Designing an antibody Fv against a Clostridiales carrier domain-containing protein

The target is a carrier domain-containing protein from Clostridiales bacterium, possibly a single domain of it: MRKKMLEIIKKHCALEEAVTEKSKLKDLSLDSLSFVAIIADIETELGIEFEIEELDINVWETAEDVLTATEEKINEKTHEK

The starting Fv follows, with each chain numbered sequentially (H: marks heavy-chain residues, L: light-chain residues, and target residues have no prefix): VH: EVQLVESGGGLVQPGGSLRLSCAASGFKLRFEHIHWVRQAPGKGLEWVAYIFPGSGSTSYADSVKGRFTISADTSKNTAYLQMNSLRAEDTAVYYCARTVYISRSSRGLRYWGQGTLVTVSS VL: DIQMTQSPSSLSASVGDRVTITCRASQSISSYLAWYQQKPGKAPKLLIYSASTLRSGVPSRFSGSGSGTDFTLTISSLQPEDFATYYCQQSYSTPWTFGQGTKVEIK

All structures here are computer models, and all effects on binding are predicted from them rather than measured.

Does H:R30N tend to improve or spoil binding? It is predicted to spoil it. In CDR-H1, H:Arg30 hydrogen-bonds to the backbone of the target's Asn58 and Val59 and forms a salt bridge with Glu61. Asparagine holds no lasting contact, probably because it lacks the reach and charge.

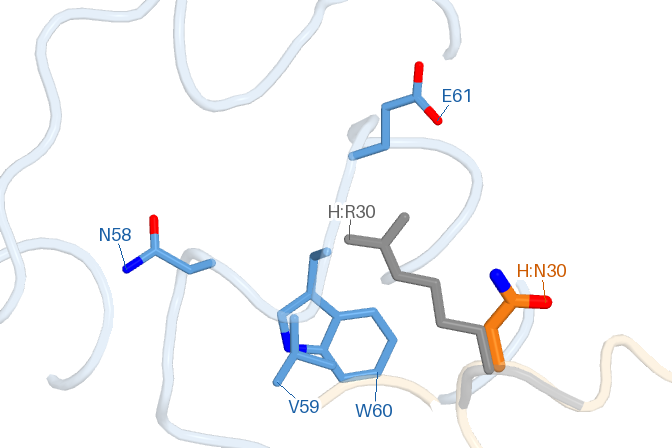
H:R30N beside Asn58, Val59, Trp60 and Glu61, with the old side chain gray, the new one orange and target residues blue. These views use one predicted model apiece and draw its polar contacts as dashes; the text counts only contacts that most of the models share.

What's the verdict on H:F52Y + L:Y49M? Indifferent: no real difference in predicted binding. Tyrosine in CDR-H2 lies against Glu53, Glu54 and Val59 just as phenylalanine does, while the light-chain framework position goes from grazing Glu76 to grazing Glu80. Neither change is kept.

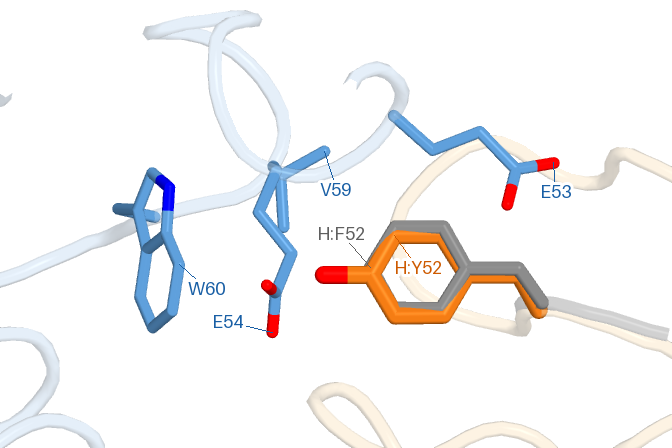
H:F52Y with the target's Glu53, Glu54, Val59 and Trp60.

Is the H:G54A variant predicted to be the better binder? No, it is predicted worse. The added methyl turns a faint CDR-H2 contact with Val59 into packing, while H:Tyr101 loses Glu49 and H:Arg104 gains a backbone hydrogen bond to it. These contacts do not clearly explain the loss; the loop may need glycine's backbone freedom.

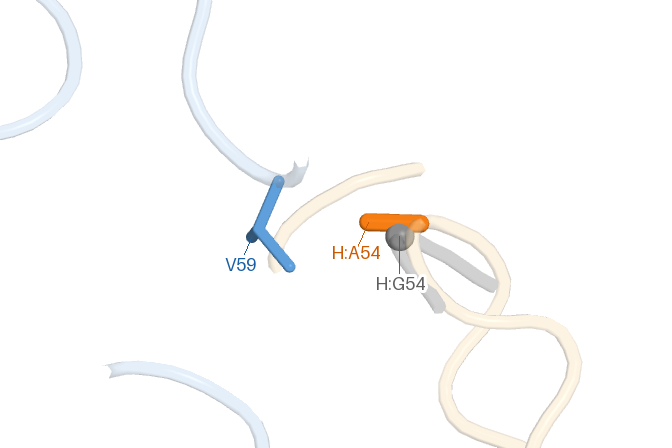
H:G54A next to the target's Val59.

What is H:F31I + H:F52Y likely to do to binding? The prediction is that it diminishes it. H:Phe31 in CDR-H1 spans Val59, Trp60 and Asp65, whereas isoleucine reaches only Trp60. H:Tyr52 also misses Glu54 here. Since that tyrosine is tolerated in an earlier pair, the lost ring of H:Phe31 is the likelier cause, though it is not tested alone.

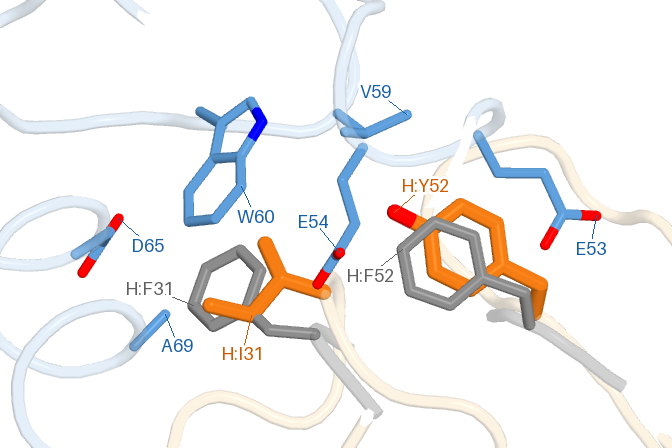
H:F31I + H:F52Y among the target's Glu53, Glu54, Val59, Trp60, Asp65 and Ala69.

Suppose L:S56L is introduced: what happens? Predicted binding stays about level. In CDR-L2, leucine keeps serine's contact with His79 and adds Glu80, but a greasy side chain seems to gain little from these polar neighbours. The starting design remains the running best.

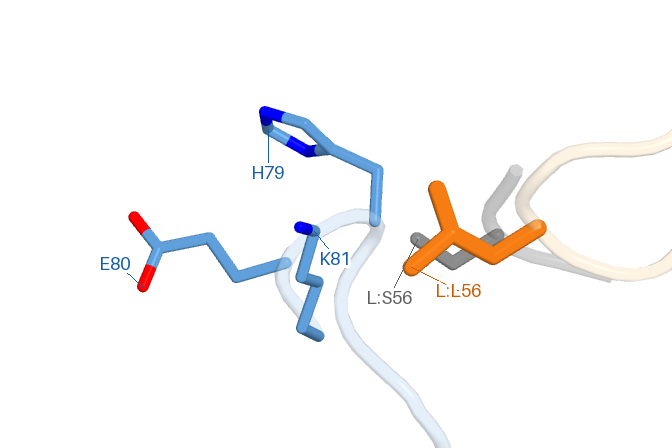
L:S56L near the target's His79, Glu80 and Lys81.

Would H:Y101S improve binding or spoil it? It is expected to spoil it. Serine retains this CDR-H3 position's backbone hydrogen bond to Lys73 but gives up the ring's packing against Glu49, Phe50 and Glu51. New bonds from H:Arg104 to Glu49 and Phe50 apparently fail to compensate.

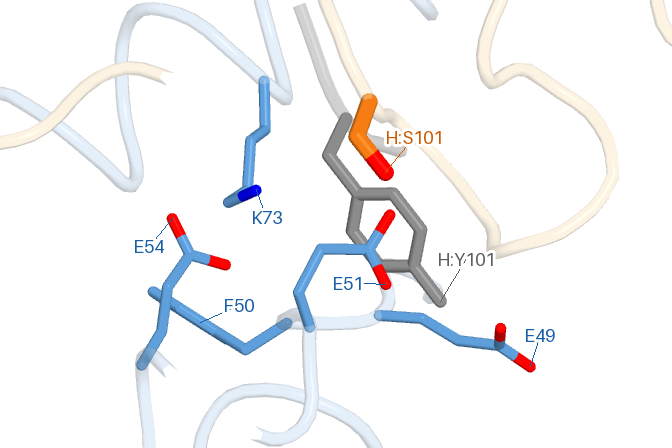
H:Y101S with the target's Glu49, Phe50, Glu51, Glu54 and Lys73.

What's the verdict on H:S57G + H:S103L? Very unfavorable: far weaker predicted binding. Beforehand, H:Ser57 in CDR-H2 rests against Glu53 and hydrogen-bonds to it, and H:Ser103 in CDR-H3 skims Glu49. The variant cannot be placed reliably on the target, so a lost hydrogen bond and crowding by leucine are only guesses.

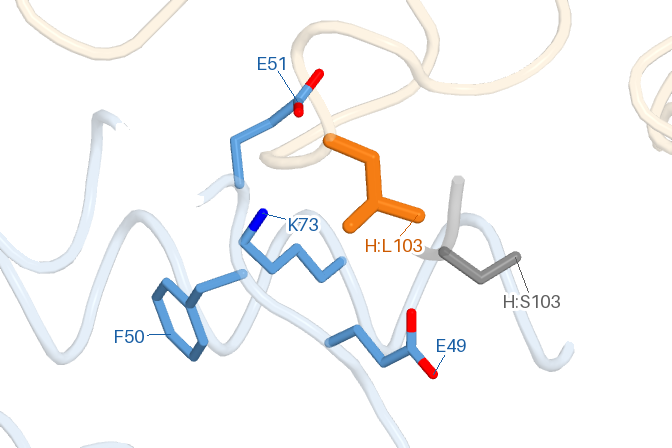
H:S103L laid onto the earlier design's pose, near the target's Glu49, Phe50, Glu51 and Lys73.

Is H:R30W + H:F52I predicted to bind better? No, far worse. The pair removes both the arginine that holds Asn58, Val59 and Glu61 and the ring that covers Glu53, Glu54 and Val59. No dependable bound arrangement emerges, and the blame cannot be divided.

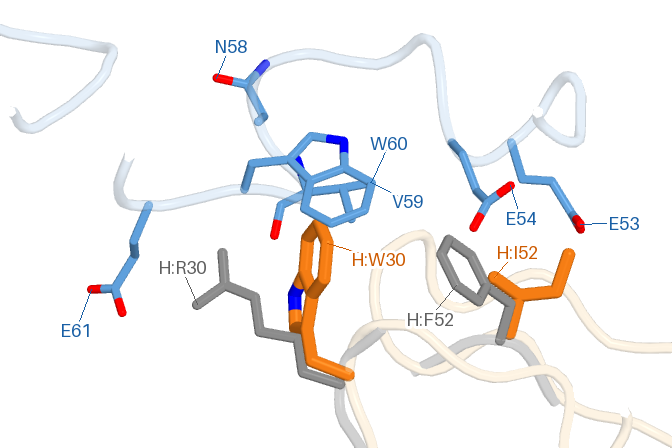
H:R30W + H:F52I laid onto the earlier design's pose, with the target's Glu53, Glu54, Asn58, Val59, Trp60 and Glu61.

What is H:E32K likely to do to binding? It is predicted to enhance it. H:Glu32 in CDR-H1 sits close to the target's Glu72, acid facing acid, and lysine forms a salt bridge there instead. Turning repulsion into attraction seems to outweigh a lost hydrogen bond between H:Tyr50 and Glu53. This variant becomes the running best.

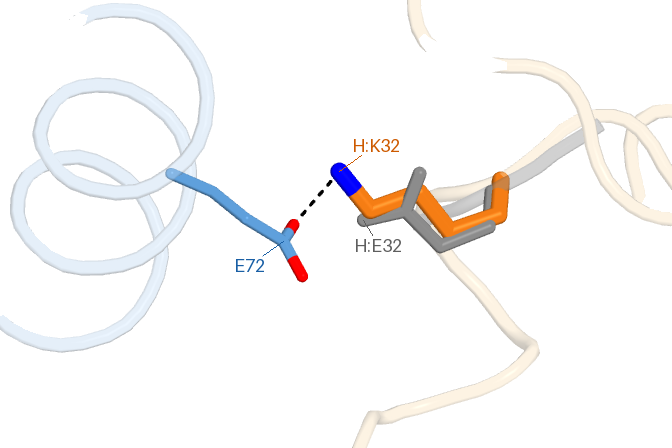
H:E32K opposite the target's Glu72.

If H:S103G + H:R110K is added, what happens? Predicted binding increases. Both changes lie in CDR-H3. H:Ser103 presses on Glu49 in the running best, while glycine only brushes Glu49, Glu51 and Lys73. H:Arg110 pairs with Glu76, while lysine bridges to both Glu76 and Glu80. Nearby, H:Arg98 switches from Glu72 to Glu76. A freer loop, the wider charge pairing or both could be responsible, and both changes are carried forward.

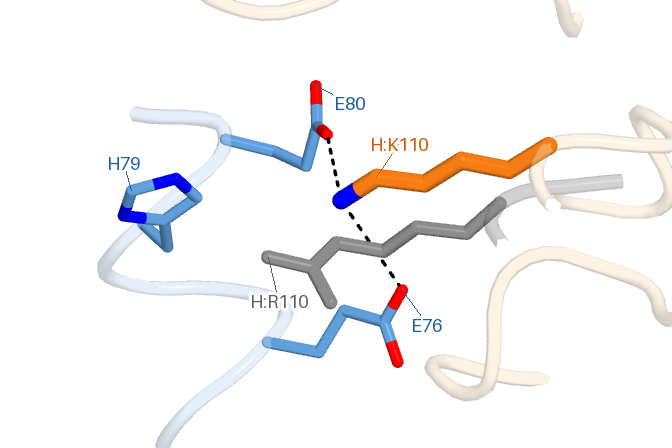
H:R110K with the target's Glu76, His79 and Glu80.

Does H:S55E + H:G103V tend to help or harm binding? It is predicted to harm it badly. H:Ser55 in CDR-H2 lies at the fringe of Glu53, Asp56 and Val59, so glutamate might be repelled. Valine might also crowd the space H:Gly103 occupies near Glu49 and Lys73. The modelled complex is too uncertain to confirm either idea.

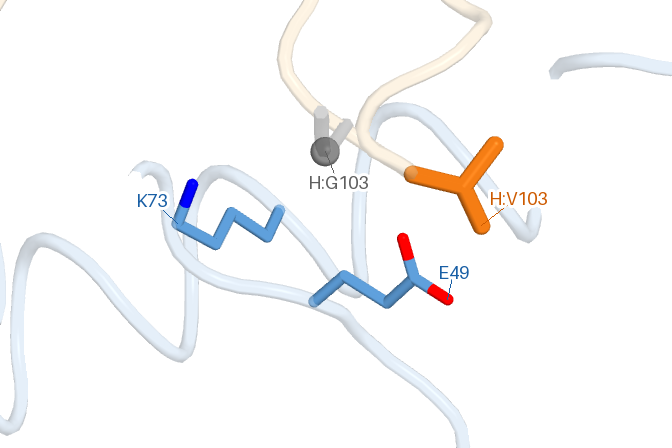
H:G103V near the target's Glu49 and Lys73.

What's the verdict on H:T99D + L:S56G? Favorable: stronger predicted binding. H:Thr99 in CDR-H3 has no stable target partner, and aspartate puts a like charge near Glu51. L:Ser56, by now touching and hydrogen-bonding to His79 and Glu80, gives way to a glycine with a backbone-to-backbone bond to His79. These local contacts do not explain the gain. An adjustment elsewhere may, as H:His33 gains a hydrogen bond to Glu51 and H:Tyr101 settles onto Glu49 and Phe50, although other bonds are lost. The pair joins the running best.

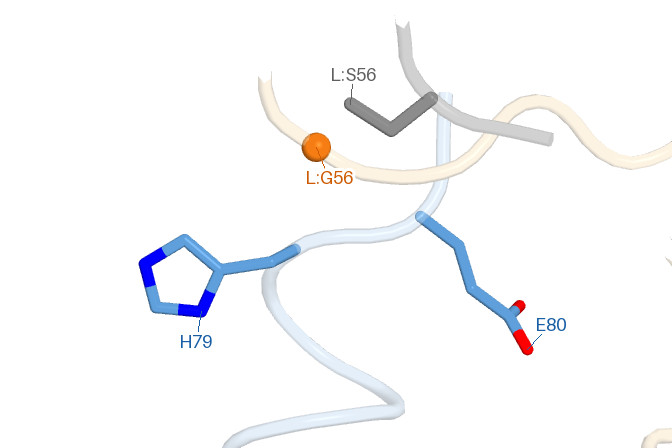
L:S56G beside the target's His79 and Glu80.

Is the H:Y101A variant predicted to be the better binder? No, it is predicted far worse. Alanine abandons Glu49, Phe50 and Glu51 and scarcely reaches Lys73. Neighbouring H:Ile102 also loses its backbone bond to Glu49 and its contact with Lys73, suggesting that the tyrosine helps seat the loop.

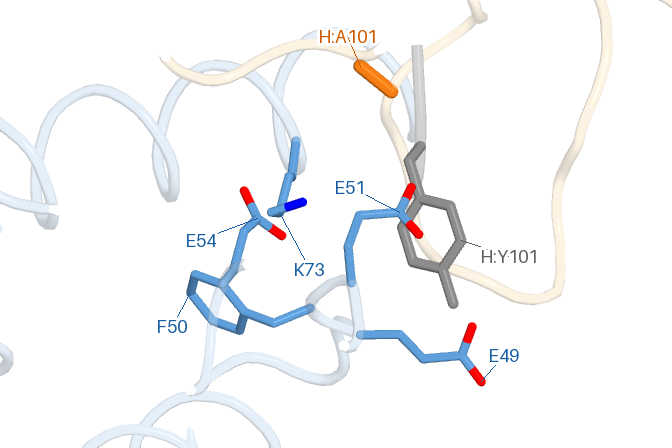
H:Y101A with the target's Glu49, Phe50, Glu51, Glu54 and Lys73.

What is H:F31V + H:S57L likely to do? It is expected to diminish binding. Valine keeps Val59 and Trp60 but falls short of Asp65, and leucine touches Glu53 without serine's hydrogen bond. Either loss could matter, and new salt bridges from H:Lys28 and H:Arg30 to Glu61 do not rescue the variant.

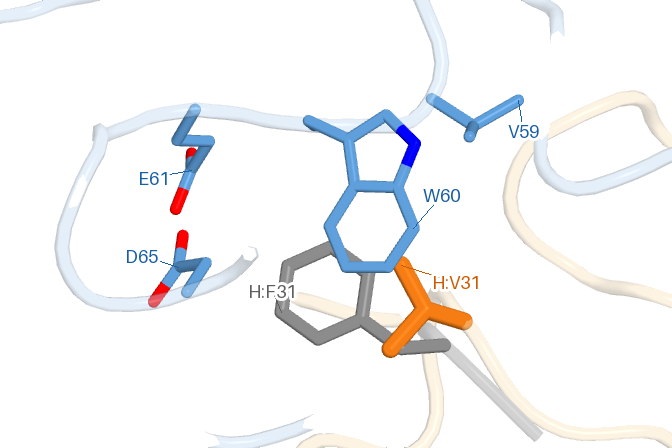
H:F31V against the target's Val59, Trp60, Glu61 and Asp65.

Suppose H:R107S + L:Y49D goes in: what happens? Predicted binding falls sharply. H:Arg107 in CDR-H3 forms a salt bridge with Glu51, and L:Tyr49 now leans on Glu80 and hydrogen-bonds to it. Neither replacement engages the target consistently, and H:Tyr101 slips from Glu49, Phe50 and Glu51 toward Glu54 and Ala69.

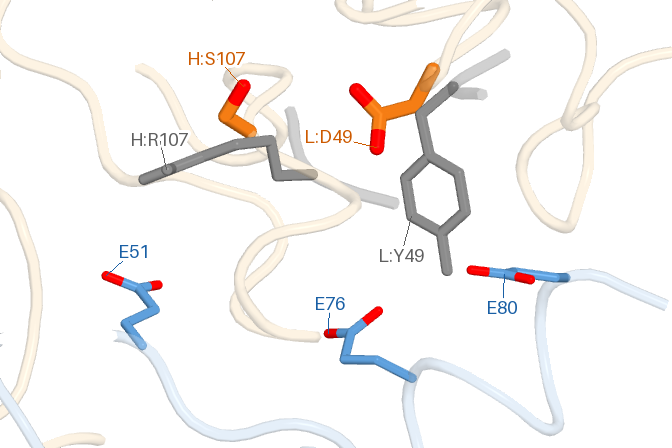
H:R107S + L:Y49D with the target's Glu51, Glu76 and Glu80.

Does H:R107G alone improve or spoil binding? It is predicted to spoil it severely. The salt bridge to Glu51 disappears, and H:Tyr101 again leaves Glu49, Phe50 and Glu51. With L:Tyr49 intact this time, the result suggests that the arginine both pairs with the acid and keeps the H:Tyr101 ring in position.

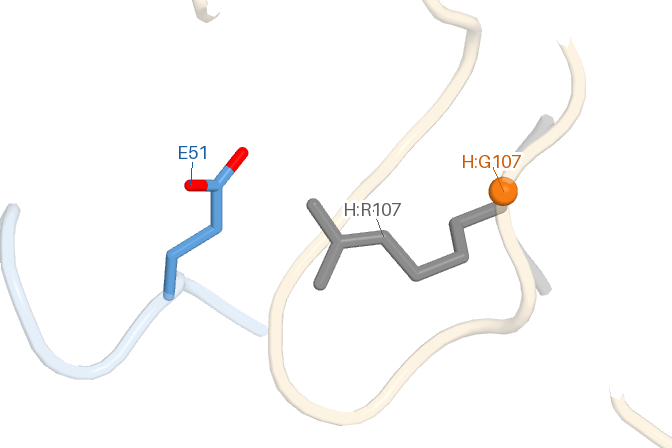
H:R107G opposite the target's Glu51.

What's the verdict on H:R30H + H:G54V? Strongly unfavorable: much weaker predicted binding. Histidine loses arginine's hold on Asn58, Val59 and Glu61, while valine presses on Val59 and Trp60 where glycine only skirts Asn58 and Val59. The Fv shifts on the target, gaining salt bridges to Glu76 but breaking the one between H:Lys28 and Asp65. Lost reach and added bulk may both contribute, in line with the earlier single changes at these positions.

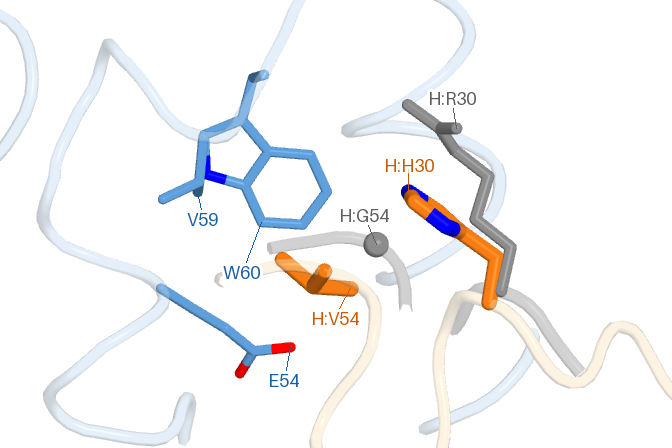
H:R30H + H:G54V with the old binder laid onto the new pose, beside the target's Glu54, Val59 and Trp60.

The best design overall carries H:E32K + H:T99D + H:S103G + H:R110K + L:S56G. Its modelled interface is confident, and it is predicted to bind far better than the start: VH: EVQLVESGGGLVQPGGSLRLSCAASGFKLRFKHIHWVRQAPGKGLEWVAYIFPGSGSTSYADSVKGRFTISADTSKNTAYLQMNSLRAEDTAVYYCARDVYIGRSSRGLKYWGQGTLVTVSS VL: DIQMTQSPSSLSASVGDRVTITCRASQSISSYLAWYQQKPGKAPKLLIYSASTLRGGVPSRFSGSGSGTDFTLTISSLQPEDFATYYCQQSYSTPWTFGQGTKVEIK

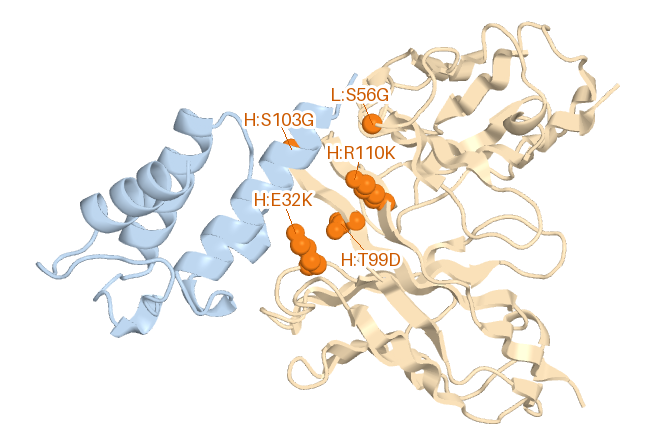
The whole final complex, with the target pale blue, the binder pale orange and side chains that differ from the start as orange spheres.

Against this acidic surface, the predictions favor well-placed positive side chains: H:Lys32 at Glu72, H:Arg107 at Glu51 and H:Arg30 reaching the backbone of Asn58 and Val59. They also favor aromatic rings, most clearly H:Tyr101 across Glu49, Phe50 and Glu51, and probably H:Phe31 and H:Phe52 around Val59, with tyrosine a possible substitute for the latter. Small residues appear to suit the loops, notably H:Gly54. The support for H:Ser57, H:Gly103 and L:Gly56, as for H:Lys110 at Glu76, comes only from paired changes.

The predictions discourage trimming those rings, replacing H:Arg30 or H:Arg107, and adding bulk at H:Gly54 or, less certainly, H:Gly103. An acid facing a target acid is worth trying to replace, but H:Asp99 shows that one can be part of a design predicted to bind better.